Designing a minibinder against a bacterial CBS domain protein

The binder covers a mostly helical surface of a bacterial CBS domain-containing protein, where an exposed phenylalanine and several aliphatic side chains form a hydrophobic patch with charged residues along its edge. All structures and binding outcomes here are computed predictions, not measurements.

The target sequence is: MKPSQVNIVKMMIPKVSIALLHVNDTVRQGLEVMRYHGYTAIPVVDDKEGYLGSVTEGDFLRHILTTGKSDLKSHEQYRIGEIFRKDFCKPLPIYAPLNELVSVSFEQNFIPIVDDRNSFCGIVTRRSLIEALYLDEF

The starting minibinder, 86 residues long, is: SAAEIDAAVKERLKELKQEIIRFAEENEKDGSPETNQQFLDLFLKMLRYAKDNASAPSGQRIIKLHQYNSSGHEEAMAAFKEIMAQ

A model of the two together, with the target as the first chain:
């Protein structure tokens, strides 16, 4: 396989395999997703599945410390939109060239992938990116 | 022999690739600037080895001093683009 013909879809972890949060989900829902799935960060989407940003364990921790509330039920009154970081982990389009994926991977531990309408398609991780490289053919 | 050298280079590249994979797995949760730099350093190490040991005699190994804000990112991208153009 030629490197310039690497299909981003084949290296992408598809959204069906990824925990997602919607901007209007409660912080309680977010905490449960984070707890049960063990993800380092969770993509946040709008009601049209458009990518908005990501929320991390640190964001949840900061929220808990700021509100002073440690029980899950109390976080039903807060929305993911109040805690996620807009423009955190900038996305790349599904047609992004490999050079761009490599470059962004030096600055982000994962890369959200979107289509031409900003719909969230999945993520590329550092692991999935490097595994897709056929460097041993040099 | 040339065949033995080629096999050793390929084996070394596989080892370097696996080192990067292990690092990525162990640090999947960590998006800190320090971990970003460590990933870049490992990737650059592999790219430098690949460039230095390409089957074509390049002799075009250029080591440039990076500006204050450069962390090796420009060198890594230049090396990657050169390798992938072959």
């Amino acid at each position: 396989m030629k490197p310039s013909q690497v299909n981003i879809v084949k290296m992408m972890i598809p959204k069906v395999s990824i925990a997602l949060l919607h901007v209007n989900d409660t912080v309680r829902q977010g905490l449960e997703v984070m707890r049960y799935h063990g993800y380092t960060a969770i993509p946040v989407v709008d009601d049209k599945e458009g990518y908005l940003g990501s929320v991390t364990e640190g964001d949840f921790l900061r929220h808990i410390l700021t509100t002073g509330k440690s029980d899950l039920k109390s976080h039903e009154q807060y929305r993911i939109g109040e805690i996620f970081r807009k423009d955190f982990c900038k996305p790349l389009p599904i047609y992004a060239p490999l050079n761009e994926l490599v470059s962004v991977s030096f600055e982000q531990n994962f890369i959200p992938i979107v289509d031409d309408r900003n719909s969230f398609c999945g993520i590329v991780t550092r692991r999935s990116l490097i595994e897709a490289l056929y460097l041993d053919e040099f | 022999s040339a065949a033995e050298i080629d096999a050793a280079v390929k084996e070394r590249l596989k080892e370097l690739k696996q080192e990067i994979i292990r690092f990525a797995e162990e640090n999947e949760k960590d998006g800190s600037p320090e971990t970003n730099q460590q990933f870049l350093d490992l990737f650059l190490k592999m790219l430098r080895y690949a460039k230095d040991n390409a089957s074509a005699p390049s002799g075009q190994r250029i080591i440039k001093l990076h500006q204050y804000n450069s962390s090796g990112h420009e060198e890594a991208m230049a090396a990657f683009k050169e390798i992938m153009a072959q």

At the start, binder helix 1 lays I20 and I21 against target I130, and its E25 forms a salt bridge with target R127. Binder F39, L40 and F43 in helix 2 gather around target F106, joined by binder A76 and M77 in helix 4. Each step introduces mutations into the parent, the best binder so far, and is judged against it.

Is it true that A24D/F39Q/L40Y/M77K would impair recognition of the target? Yes, predicted recognition is far worse, and no reliable bound structure emerges. In the parent, binder F39, L40 and M77 all touch target F106, while binder A24 sits against target R126 and R127. Glutamine and lysine probably suit the hydrophobic patch poorly, though any of the four mutations could contribute.

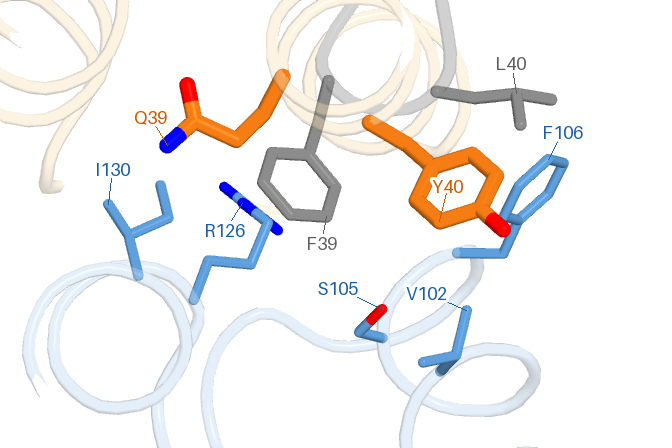
Binder F39Q and L40Y are shown near target F106, R126 and I130, with old side chains gray, new ones orange and target residues blue. In every panel, a dashed line is a polar contact in that particular model; the description keeps to bonds found in a majority of the models.

Would leaving I21V/E28D/L40N/K81M off a test panel mean missing a better binder? No, predicted binding declines sharply, leaving the binder's placement uncertain. The parent's I21 rests on target I130 and E131, its loop residue E28 makes a backbone hydrogen bond to target N109, and its K81 touches target N99. Replacing binder L40 with polar asparagine beside target F106 is one plausible cost.

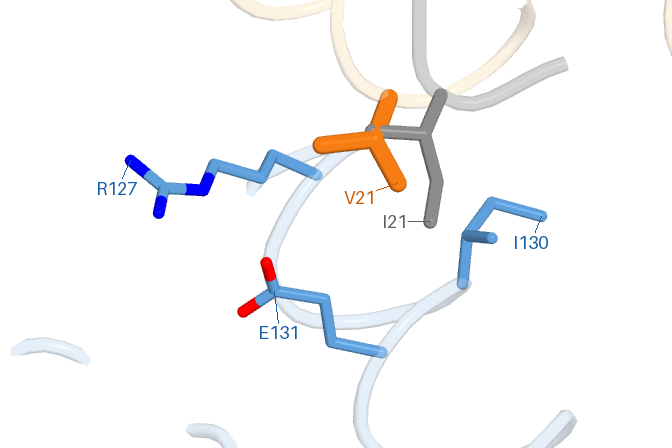
Binder I21V is shown with target R127, I130 and E131.

In which direction does L13F/I21M/G31M/I83M push binding? Steeply downward, in the prediction. Binder F13 reaches target F138, binder M21 adds target R127, and binder M31 meets target T40 and F88, while binder position 83 lets go of target F138. The binder also shifts, and its K17 and H73 lose hydrogen bonds to the target backbone. The new packing may not make up for that rearrangement.

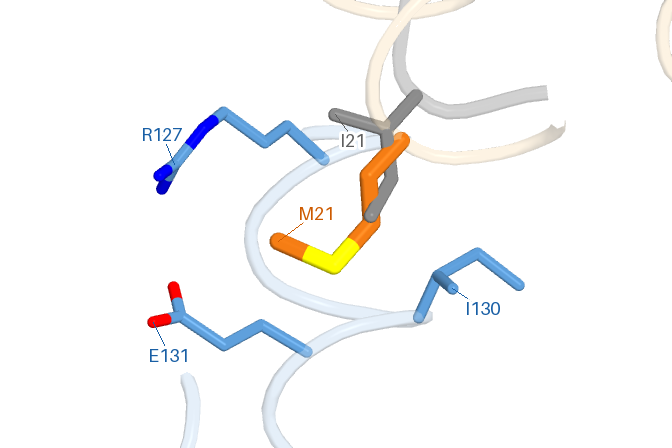
Binder I21M is shown with target R127, I130 and E131.

What happens to predicted affinity with T35D/L40W/N69L/A76Y? It rises, and this variant becomes the parent. Binder N69 in helix 3 has no lasting contact, but leucine there nestles against target L98, V102 and L133, a natural match of aliphatic side chains. Binder W40 and Y76 bring aromatic rings to target F106, while binder position 35 still only grazes target R126. The binder shifts, losing some hydrogen bonds to the target backbone and gaining contacts with target Y134 and F138. Better hydrophobic coverage is a likely explanation, but no single mutation can take the credit.

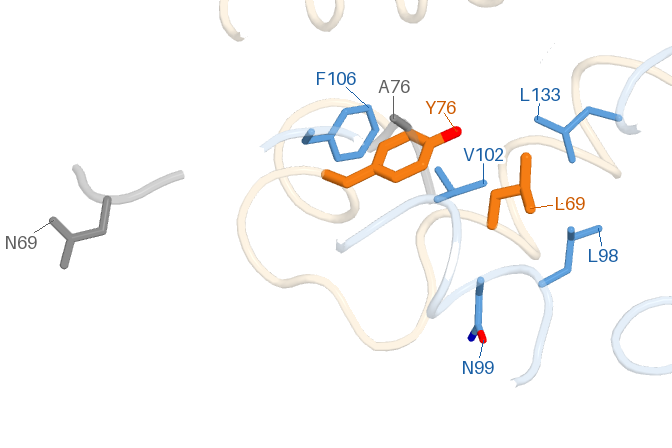
Binder N69L and A76Y are shown with target L98, V102, F106 and L133, the old binder laid onto the new pose.

How would K10D/N36H change the interaction? It is predicted to weaken it greatly, with no dependable complex. The parent's K10 touches target F138, and its N36 lies against target F106 and E107 while hydrogen bonding to target R126. Histidine may not reproduce that bond, and aspartate may be unwelcome near the target's acidic C-terminus.

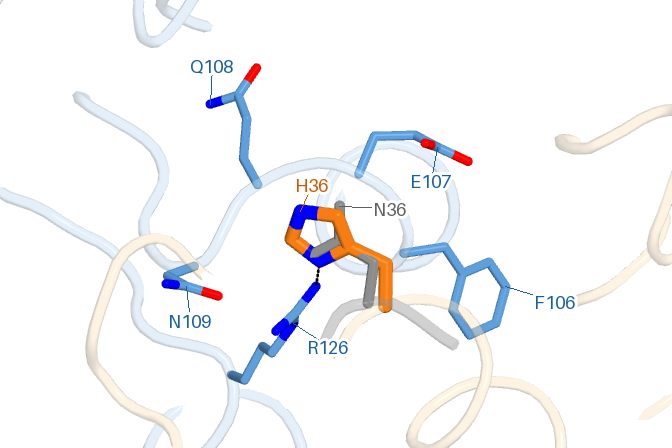
Binder N36H is shown with target F106, E107 and R126.

If you ordered K17I/N27A/E28D/F43L, should you expect better or worse binding than the parent's? Worse; modelled binding drops. Binder F43 spans target V102, F106, I130 and L133, whereas leucine reaches only target F106 and Y134. Binder D28 loses the backbone hydrogen bonding that glutamate has with target T40. Binder position 17 trades target E131 for L135, and binder position 27 gives up a faint contact. Thinner packing and a looser loop could both matter.

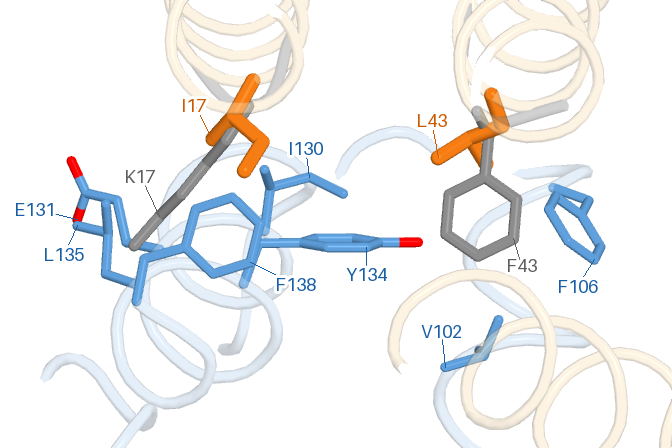
Binder K17I and F43L are shown with target V102, F106, I130, Y134 and F138.

Is it true that N36Y/F43L/L69S/Y76I would impair recognition? Yes, computed recognition suffers badly, and the binder cannot be placed with confidence. The parent's N36, F43 and Y76 all touch target F106, so that ring's surroundings change on several sides at once. Small, polar serine is also unlikely to replace binder L69 against target L98, V102 and L133.

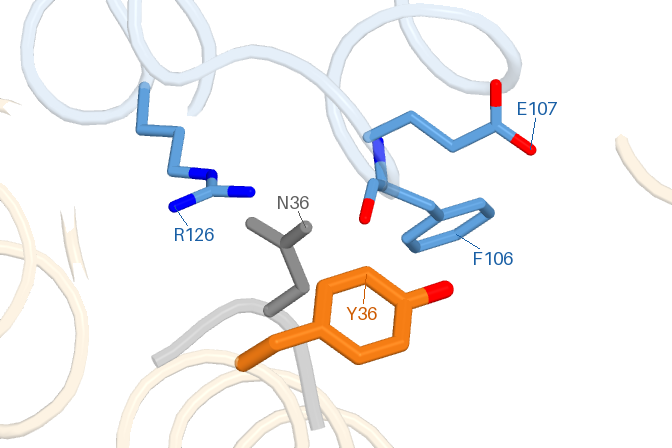
Binder N36Y is shown with target F106, E107 and R126, the variant laid onto the parent's pose.

Would skipping E28I/Y76L mean missing a better binder? No, predicted binding falls a long way, with no trustworthy pose. Binder E28 holds target T40 through its backbone, which isoleucine could do in principle, but a beta-branched side chain may reshape the loop. Leucine also removes the ring that binder Y76 offers to target F106. Either mutation could be responsible.

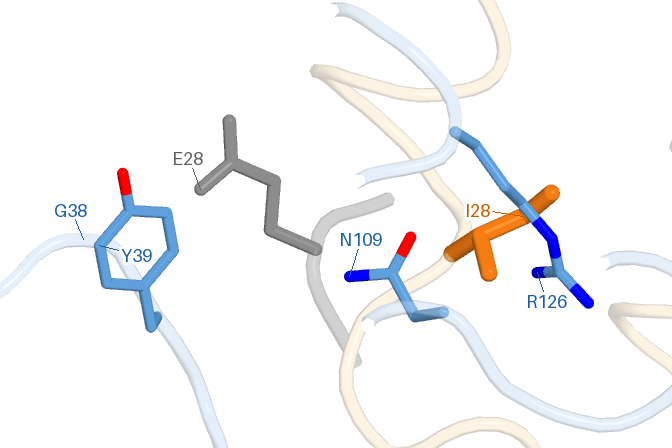
Binder E28I is shown with target G38, Y39 and N109, the variant laid onto the parent's pose.

Which way does L13Y/Y68N move binding? Hardly anywhere; the prediction stays about level, and the parent is kept. Binder position 13 loses its contact with target F138. Binder Y68 lies against target L98 and N99, whereas asparagine merely brushes target K2 and N99, and binder S71 loses its hydrogen bond to target N99. These contacts appear dispensable in this setting.

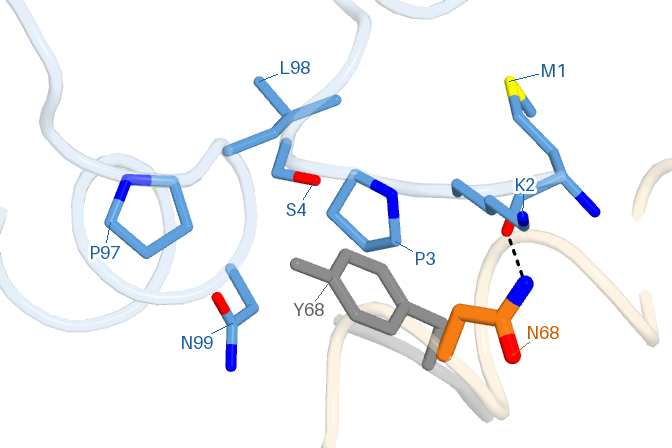
Binder Y68N is shown with target K2, L98 and N99.

How does predicted affinity respond to A24F/D30S/M46R/I62F? It falls steeply, and no clear binding mode remains. Binder A24 fits against target R126 and R127, where phenylalanine may be too bulky. The other mutations alter binder D30, whose backbone bonds to target T40, and binder M46 and I62, which both touch target Y134. Crowding and a charge placed amid hydrophobic packing are both possible causes.

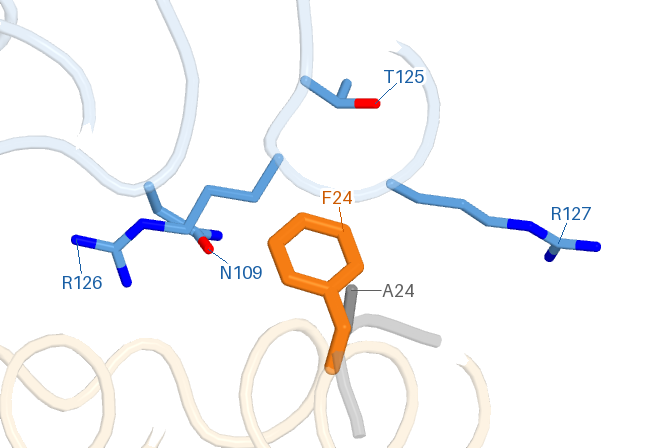
Binder A24F is shown with target N109, R126 and R127.

What would F43L/Y68F do to the interaction? It is expected to weaken it greatly. Binder L43 keeps target F106 but no longer reaches target V102, I130 or L133. Binder F68 retains target L98 and N99 and adds target P3. Elsewhere, hydrogen bonds are traded, and binder F39 and L69 lose some packing. Since position 68 has already tolerated asparagine, the lost ring at 43 is the likelier cause, though it is not tested alone.

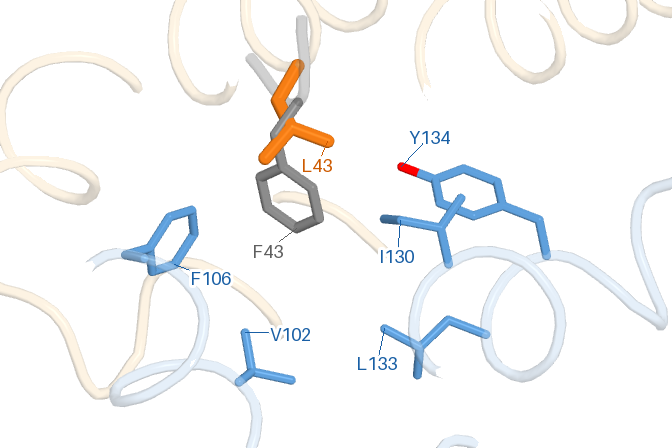
Binder F43L is shown with target V102, F106, I130 and L133.

Does K29R/D35Y/H66K/Y68H bind better or worse than the parent? Much worse, by prediction, with no reliable structure to inspect. The parent's K29 touches target T40 and bonds to it through the backbone, its H66 hydrogen bonds to target Y134, its Y68 covers target L98 and N99, and its D35 skims target R126. These contacts do not reveal which mutation does the damage.

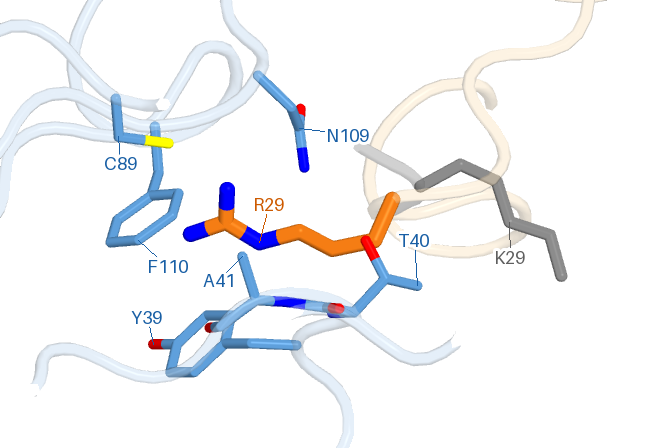
Binder K29R is shown with target Y39, T40 and N109, the variant laid onto the parent's pose.

Is it true that I21V/R61F would impair recognition? No, predicted recognition stays about steady, and the parent remains. Binder V21 still touches target I130 and E131. Binder F61 gives up arginine's salt bridge with target E137 but lies against target E137 and F138, perhaps an even trade. The tolerance of valine suggests that the earlier loss involving I21V owes more to its companions, although the parent differs.

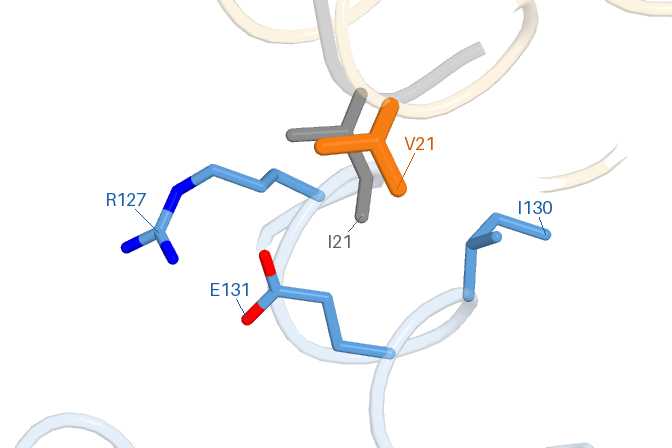
Binder I21V is shown beside target R127, I130 and E131.

Would dropping I21V/R61L/I62R/Y68K from the panel cost you a better binder? No, computed binding declines severely, and the pose is unresolved. Positions 21, 61 and 68 have each tolerated a substitution, which casts suspicion on I62R. Binder I62 sits against target Y134, E137 and F138, where a long, charged arginine may fit poorly. Leucine at 61 and lysine at 68 are also new, however, and cannot be cleared.

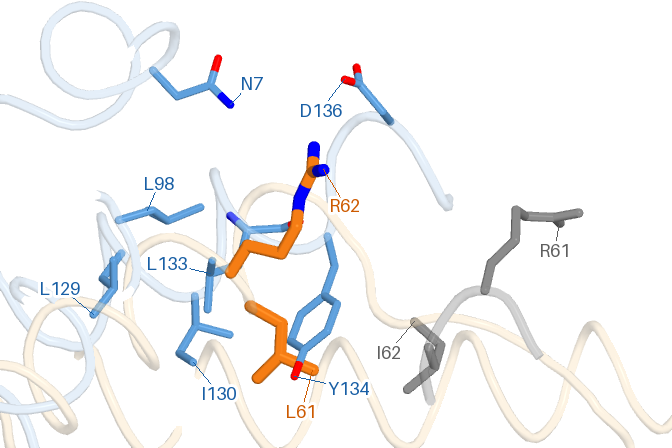
Binder I62R and R61L are shown with target L133, Y134 and D136, the variant laid onto the parent's pose.

In which direction does W40L/L65M push binding? Upward, in the prediction, and this variant becomes the parent. Binder position 40 returns to leucine and still touches target F106. Binder position 65 in helix 3 moves from target L133 and Y134 to L135 and F138. Binder K17 regains its hydrogen bond to the backbone of target L133, while binder L13 and K14 release target F138. Flexible methionine may accommodate the target's tail better, but the two mutations are not separated.

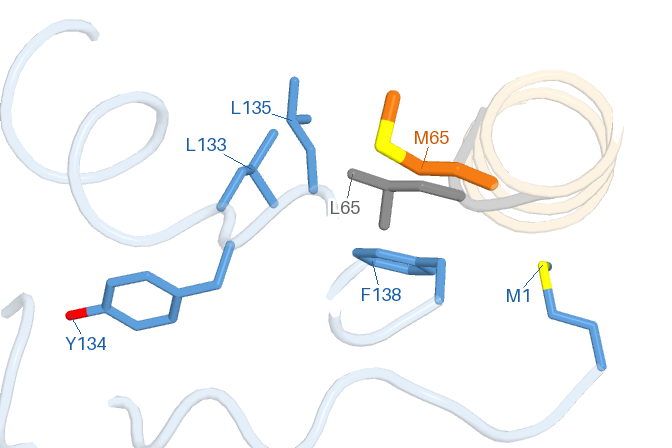
Binder L65M is shown with target L133, Y134, L135 and F138.

What change in predicted affinity follows L13I/K29A/D30E/F39A? It falls sharply. Binder F39 lies across target S105, F106, R126 and I130, and alanine holds none of them. The binder shifts, with its I13 touching target F138, its A29 meeting target T40 and N109 instead of G38, and its E30 making only faint contacts. Binder K17 also loses its bond to target L133. The missing ring is the most plausible cause among the four.

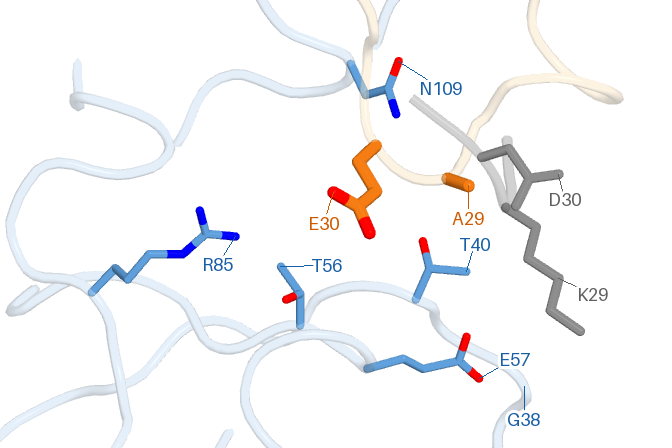
Binder K29A and D30E are shown with target G38, T40, T56 and N109.

How would N36F/L40F change the interaction? It is predicted to weaken it. Both new rings touch target F106, and binder F36 still meets target E107, but it cannot make asparagine's hydrogen bond to target R126. Binder helix 1 gains contacts with target F138, while its K17 loses the bond to target L133 and its A24 leaves target R127. The added bulk apparently does not repay these losses.

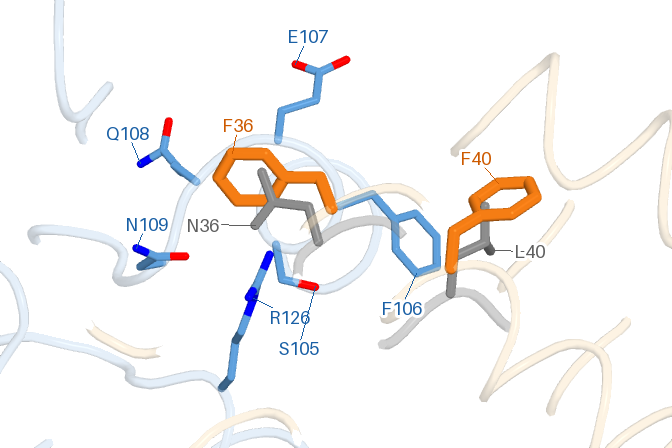
Binder N36F and L40F are shown with target F106, E107 and R126.

The best design overall carries T35D/L65M/N69L/A76Y and is predicted to bind better than the start, with a confidently modelled interface.

Its sequence is: SAAEIDAAVKERLKELKQEIIRFAEENEKDGSPEDNQQFLDLFLKMLRYAKDNASAPSGQRIIKMHQYLSSGHEEYMAAFKEIMAQ

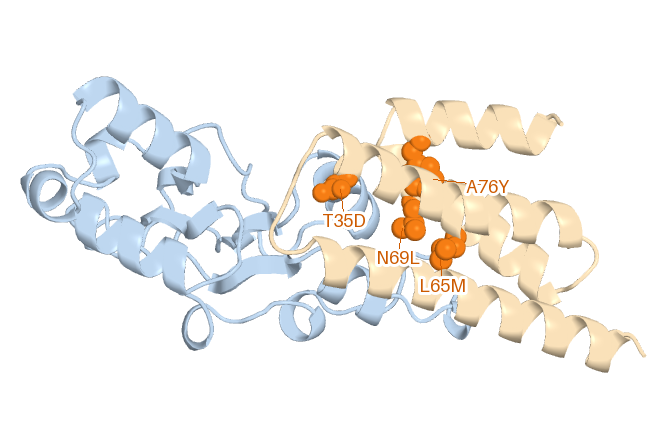
The final complex is shown with the target pale blue, the binder pale orange and the side chains that differ from the start as orange spheres.

The predictions favor a binder that covers target F106 and I130 with well-fitted hydrophobic side chains, although every lesson here is inferred from mutations made in groups. On the binder, that means phenylalanines at 39 and 43, supported by L40 and Y76. In helix 3, they favor leucine at 69 against target L98 and V102, and methionine at 65 against target L135 and F138.

Around this core, the favored design keeps binder N36 bonded to target R126, binder E25 paired with target R127, and binder K17 bonded to the backbone of target L133. Binder positions 13, 21, 61 and 68 allow some variation. The predictions argue against shrinking the binder's rings at 39 and 43, putting rings at 24 or 36, altering the loop at 28 to 31, or bringing polar and charged side chains into the middle of the hydrophobic patch.